Single changes in a minibinder against a Rotaria NHL repeat protein

The target is an NHL repeat-containing protein from Rotaria sp. Silwood2, possibly just one domain of it.

Target sequence: MKYTNISLASATPPITGQVVAGGSLGSNYNQLFAPWGLAVDASGNVYISDHRNSRLMKWAPRSTNGTLVAGIGNGTTGNGSRELSGPMGIFLDQNLTLYIADFYNDRIQKWPPGSTIGMTVADPMPILEAARAAKALPSGSGSSD

Starting binder: DEIEEAIRILILMMPEIKEVIEELEEAGVSDEEIDEALFELKDELYEELSDEVESIQKNSGVKSIRIDPNGKVYIDESEKQ

Predicted complex (target, then binder):
């Protein structure tokens, strides 16, 4: 592993730029904790998977606080329809529906705008098993019914 | 379709992330250092997943935004300019 944060941190001073979300580590609505996934909508709102707070936050342009768009909001984790656990990658469609890799729950959640609950739209395991099998088998004609 | 491809990409990243976490936890690396490694992994994964990942991210402006391990997200390189 040669792409280390040490090299980035020591060689590149902070670039002049506008803070658009967060600002310090924590679980308050003006904070983030190890954020990972990002998306921006056409209006400039930034959507962030706040990984260690198990929530999805939205920052409007020039806002100093985020608003909760998925998860419980206070760092609580769980595997119910209102909960997330360690969300990572995200995708935002043109209708502002979020698709969330709910990492520690091994599921992809769909969260329409304004919803207080999500729904599981994909289980990663069949896709990962199919990808692994295709790599191992020359023909790909294996039965996966 | 674009949504199915995005979901597929999100899924394919998960085992790469799991492997990094497991290796670093076994090595006794702190949670903070693991979080930083995961952030570096994001850039590497996008580089490997080609134009399809880039196309999905291009419409969001994500390429110009940086994340600080300490919870700060800011515009890099003058996206506001």
């Amino acid at each position: 592993m040669k792409y280390t944060n040490i090299s980035l941190a020591s060689a590149t001073p902070p670039i002049t730029g506008q803070v658009v979300a967060g600002g310090s580590l924590g679980s308050n609505y003006n904070q983030l904790f190890a954020p990972w996934g990002l998306a921006v909508d056409a209006s400039g709102n930034v959507y962030i998977s706040d990984h260690r707070n198990s929530r999805l936050m939205k920052w409007a342009p020039r806002s100093t606080n985020g608003t909760l768009v998925a998860g419980i909001g206070n760092g609580t984790t769980g595997n119910g329809s209102r909960e997330l656990s360690g969300p990572m990658g995200i995708f935002l469609d043109q209708n502002l529906t979020l698709y969330i890799a709910d990492f520690y729950n091994d599921r992809i959640q769909k969260w329409p705008p304004g919803s207080t609950i999500g729904m599981t739209v994909a289980d990663p395991m069949p896709i990962l098993e199919a990808a692994r099998a295709a790599k191992a088998l020359p023909s790909g004609s294996g039965s996966s019914d | 379709d674009e949504i199915e491809e995005a979901i597929r990409i999100l899924i394919l990243m998960m085992p790469e992330i799991k492997e990094v976490i497991e290796e670093l936890e076994e090595a006794g690396v702190s949670d903070e250092e693991i979080d930083e490694a995961l952030f570096e992994l994001k850039d590497e994964l996008y580089e490997e997943l080609s134009d399809e990942v880039e196309s999905i991210q291009k419409n969001s402006g994500v390429k110009s935004i940086r994340i600080d391990p300490n919870g700060k997200v800011y515009i890099d390189e003058s996206e506001k300019q």

All structures and binding effects here are computed, not measured, and could be mistaken.

The Ile56Val variant of the binder is predicted to keep its affinity. Both side chains rest against target Phe91 from the third helix, so losing a methyl group seems to matter little here. The template, meaning the best design so far, remains the starting binder.

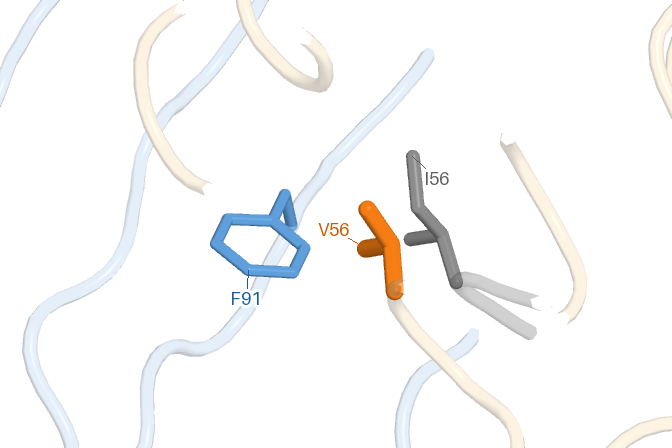
Ile56Val beside target Phe91, with the old side chain gray, the new one orange and target residues blue, as in all the close-ups. Throughout, dashed lines are the polar contacts of just the one model drawn; the discussion ignores those that don't recur across predictions.

With Leu10Ser, predicted binding gets far worse. Leu10, in the first helix, lies against target Gly89, Ile90 and Tyr99, whereas the serine variant cannot be placed reliably on the target. A small polar side chain probably leaves this hydrophobic patch unfilled. Leucine stays.

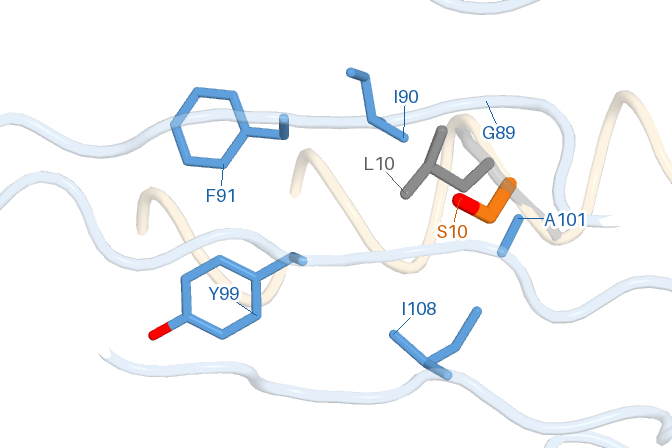
Leu10Ser with target Gly89, Ile90, Tyr99 and their neighbors.

In the Pro15Ile variant, modelled recognition of the target is intact. This first-helix proline touches target Leu128, and isoleucine reaches Ile127 as well. Binder Glu22 gains a salt bridge to target Arg132, but other contacts go, including that of binder Ile11 with target Leu128. The trade appears even, and the change is not kept.

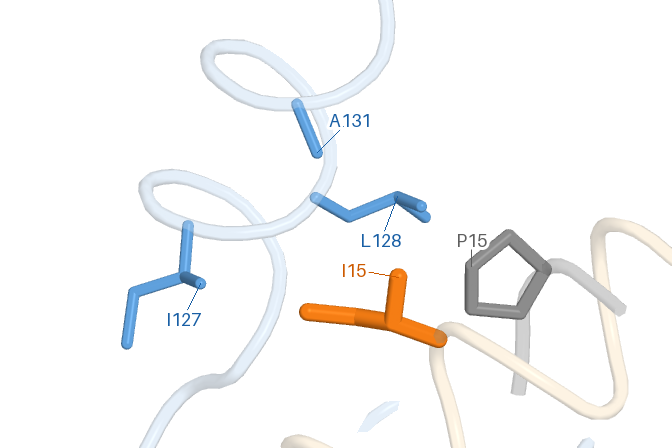
Pro15Ile with target Ile127, Leu128 and Ala131.

The Asp35Gly variant's engagement with the target is expected to fade. Asp35, in the second helix, touches target Ala34 and forms a salt bridge with Arg52. Glycine holds neither, the binder settles differently, and its Asn70 loses a backbone hydrogen bond to target Leu25. Binder Asp31 takes over the salt bridge, apparently without making up the loss, and glycine may also loosen the helix. Aspartate stays.

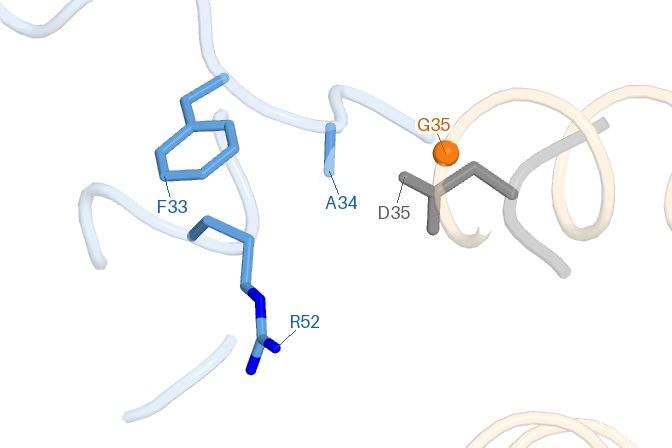
Asp35Gly with target Phe33, Ala34 and Arg52.

The computed effect of Glu2Ile on binding is neutral. Both residues lean on target Phe91 from the start of the first helix. Glutamate's carbon stem may already supply what that ring needs, so the template is unchanged.

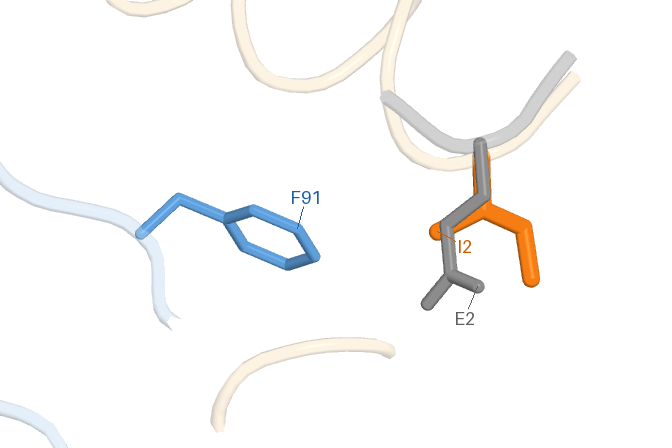
Glu2Ile beside target Phe91.

The Leu12Phe variant holds on to its predicted affinity. Leu12, in the first helix, only grazes target Leu128 and Ala131, and phenylalanine finds no lasting partner. There seems to be little to lose or gain, and leucine stays.

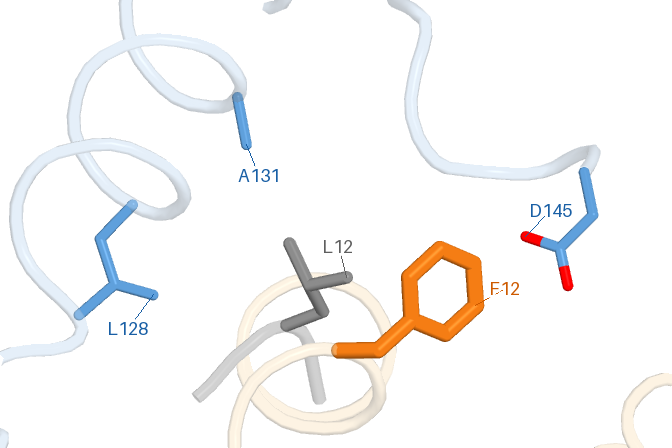
Leu12Phe with target Leu128, Ala131 and Asp145.

When it comes to Asp76Glu, modelled binding stays where it was. This loop position makes no persistent contact with the target as either acid, which probably explains the indifference. The change is left out.

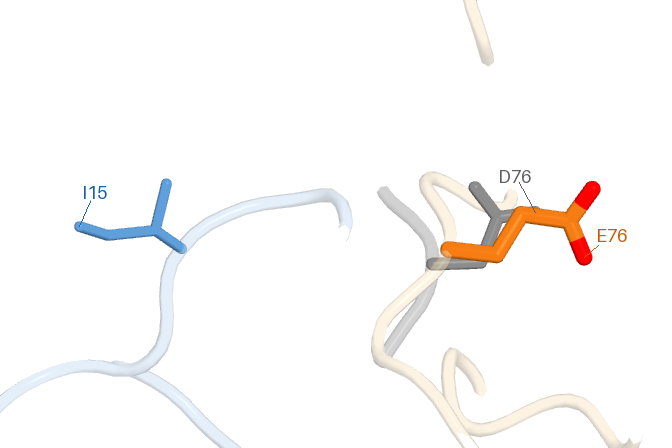
Asp76Glu with target Ile15.

In the Lys42Ile variant, predicted recognition is far poorer. From the second helix, Lys42 lies against target Trp36 and hydrogen bonds to its backbone. With isoleucine, no trustworthy bound arrangement emerges. Lysine offers a long carbon chain tipped with a hydrogen bond donor, and a shorter, branched hydrocarbon presumably cannot do both jobs. Lysine stays.

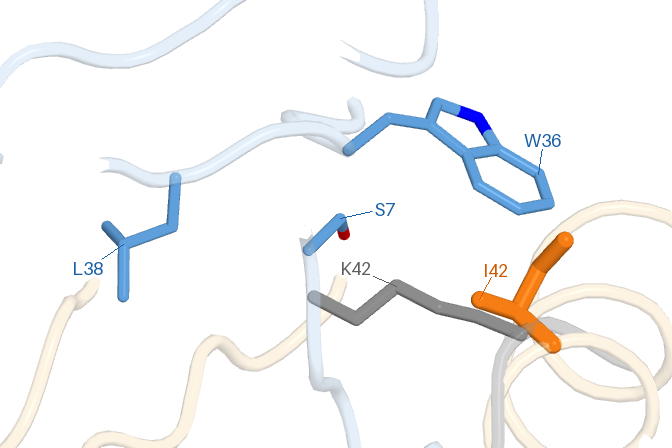
Lys42Ile with target Ser7, Trp36 and Leu38.

The Ile67Ala variant's engagement is predicted to strengthen. Ile67, in the first strand, meets target Pro35, Trp36 and Leu38, and alanine gives up only Trp36. Meanwhile, binder Ile65 reaches target Val46 and binder Val73 reaches target Leu38. Removing bulk may let both strands sit more snugly. This variant becomes the template.

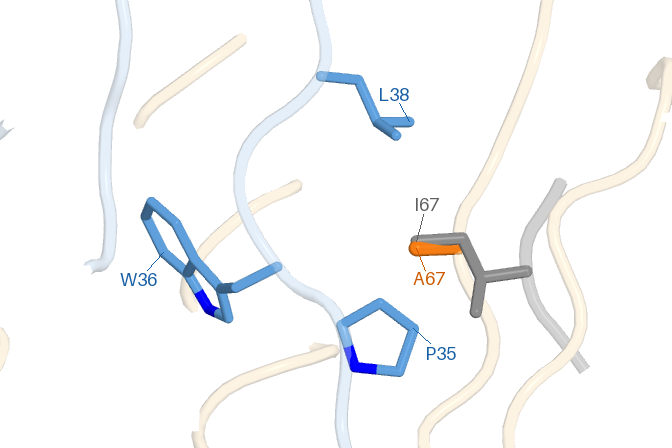
Ile67Ala with target Pro35, Trp36 and Leu38.

The effect of Gln81Ile on modelled binding is neutral. Neither residue keeps hold of the target from the binder's C-terminus, so the added hydrophobic surface seems to go unused. The template remains Ile67Ala alone.

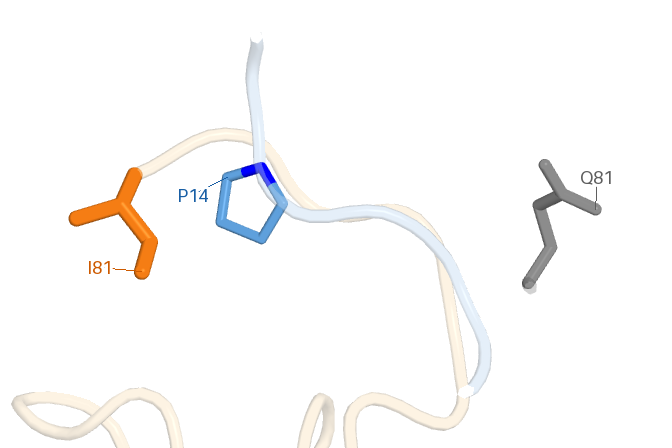
Gln81Ile with target Pro14, the old binder overlaid on the new pose.

The Arg66Lys variant is expected to retain its affinity. This first-strand position just brushes target Leu38 with either side chain, suggesting that the shape of the charged tip matters little. Arginine stays.

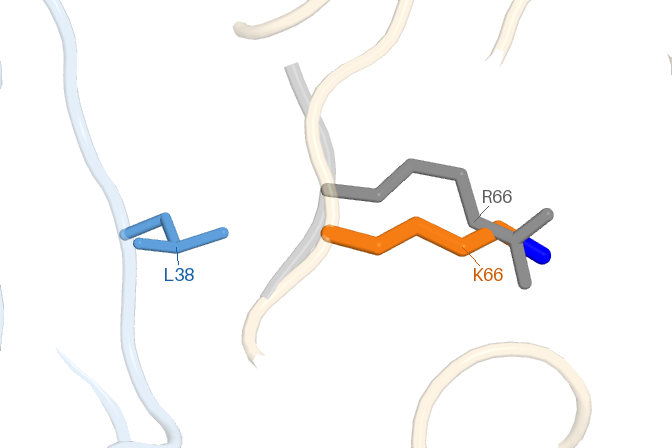
Arg66Lys beside target Leu38.

With Arg66Gln, predicted binding is unchanged. Glutamine makes the same glancing contact with target Leu38, so the positive charge itself looks dispensable. The change is not adopted.

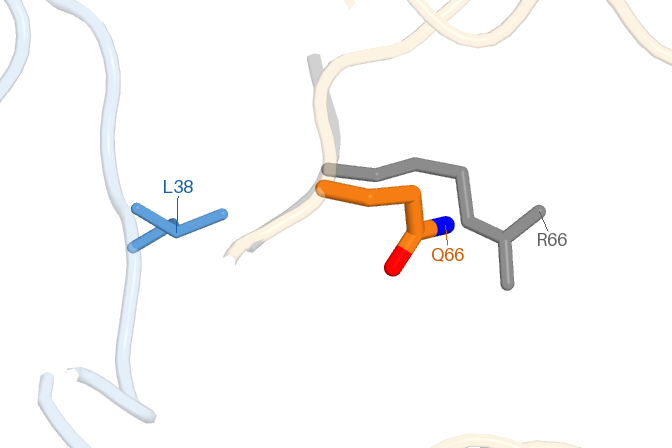
Arg66Gln beside target Leu38.

In the Ile56Val variant, now built on the Ile67Ala template, computed recognition is better. This time valine lets go of target Phe91. Binder Leu38 swaps a backbone hydrogen bond to target Trp36 for close packing against it, while binder Met13 loses Trp36 and binder Val73 loosens its contact with target Val20. These contacts do not clearly explain the gain. Since the same change was neutral earlier, its value seems to depend on Ala67. The double variant becomes the template.

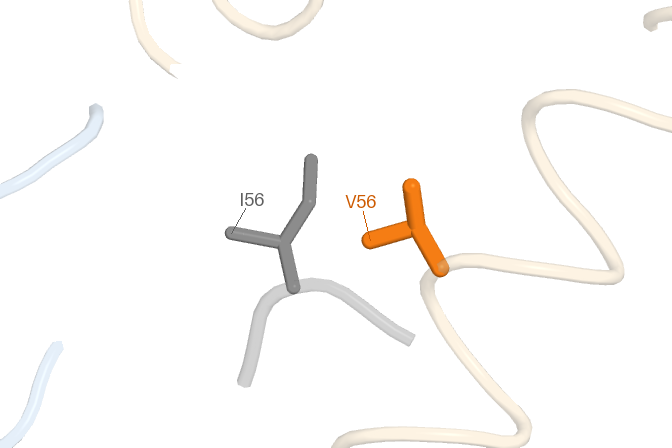
Ile56Val with the old binder overlaid on the new pose and no target residue near enough to draw.

The Pro15Ile variant's engagement, on this template, is predicted to weaken. Isoleucine again adds target Ile127 to Leu128, and the salt bridge from binder Glu22 to target Arg132 returns. However, the binder moves, and its Leu12, Leu38 and Ile65 lose their packing with target Ile127, Trp36 and Val40, respectively. A change tolerated in the starting binder may disturb this fit. Proline stays.

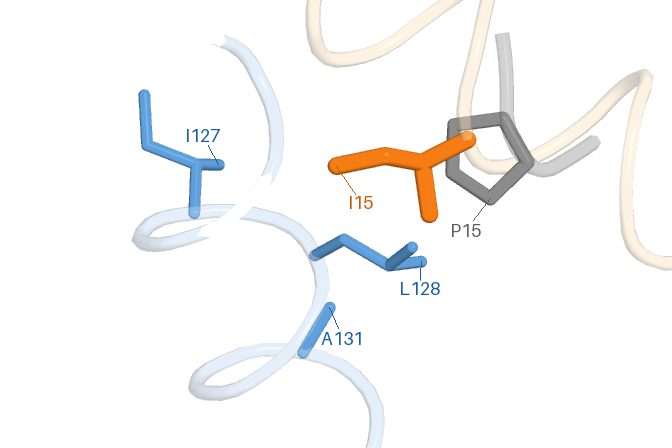
Pro15Ile on the double variant, with target Ile127, Leu128 and Ala131.

The predicted effect of Lys72Ala on binding is detrimental. Lys72, in the second strand, lies over target Gly23, while alanine only skims Val19, Ala21, Gly23 and Pro35. Despite some new contacts elsewhere, binder Glu19 loses its salt bridge to target Lys135, and binder Leu38 reverts from packing to hydrogen bonding at target Trp36. Lysine's long stem may help cover the surface that glycine leaves open, and it stays.

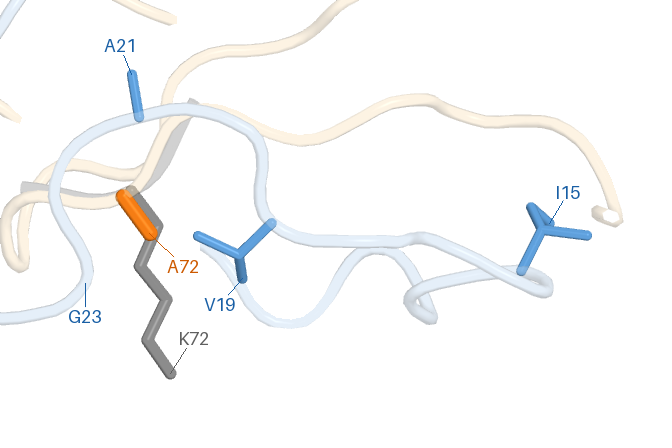
Lys72Ala with target Ile15, Val19, Ala21 and Gly23.

The Ile21His variant loses much of its predicted affinity. Ile21, in the first helix, sits against target Phe103. Histidine instead touches and hydrogen bonds to Tyr104, and the binder is displaced, losing the salt bridge to target Lys135 and packing at target Ile127 and Trp36. The new polar bond seems a poor trade for hydrophobic cover on Phe103, so isoleucine stays.

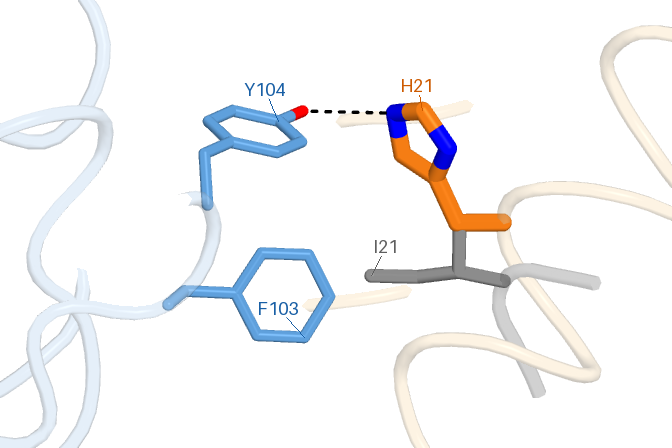
Ile21His with target Phe103 and Tyr104.

The best design overall carries Ile67Ala and Ile56Val. It is predicted to bind far better than the starting binder, with a confidently modelled interface.

Final binder: DEIEEAIRILILMMPEIKEVIEELEEAGVSDEEIDEALFELKDELYEELSDEVESVQKNSGVKSIRADPNGKVYIDESEKQ

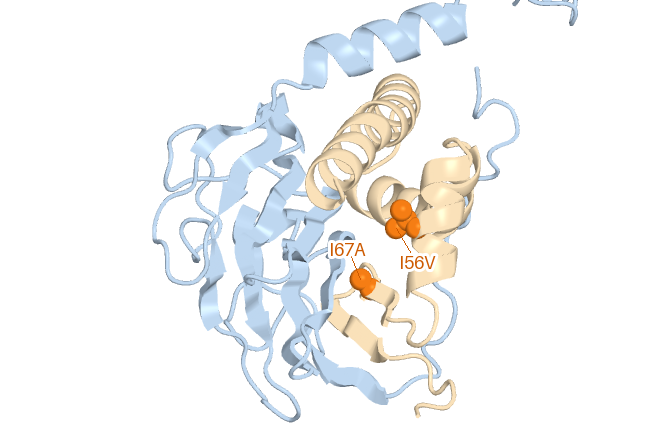
The final complex, with the target pale blue, the binder pale orange and the changed side chains as orange spheres.

For this target, the predictions favor a hydrophobic face on the binder's first helix, with Leu10 against target Gly89, Ile90 and Tyr99, and Ile21 against target Phe103. Binder Ile7, Ile11, Met14 and Ile17 extend that face, though they were not varied. On the second helix, the models prefer a long hydrogen bond donor, Lys42, at target Trp36, and an acid, Asp35, opposite target Arg52.

The binder's second strand makes backbone hydrogen bonds along target Gln18 to Gly23, and does better with long Lys72 than with alanine. Smaller side chains are favored at binder position 67 and, once alanine is there, at 56. The swaps tried at binder positions 2, 12, 66, 76 and 81 make little difference.

The predictions argue against polar replacements for binder Leu10 or Ile21, against stripping Asp35 or Lys42 of their polar ends, and against isoleucine for Pro15 in the improved design. A new contact can come with losses elsewhere, and a change that is neutral on one template can help or hurt on another.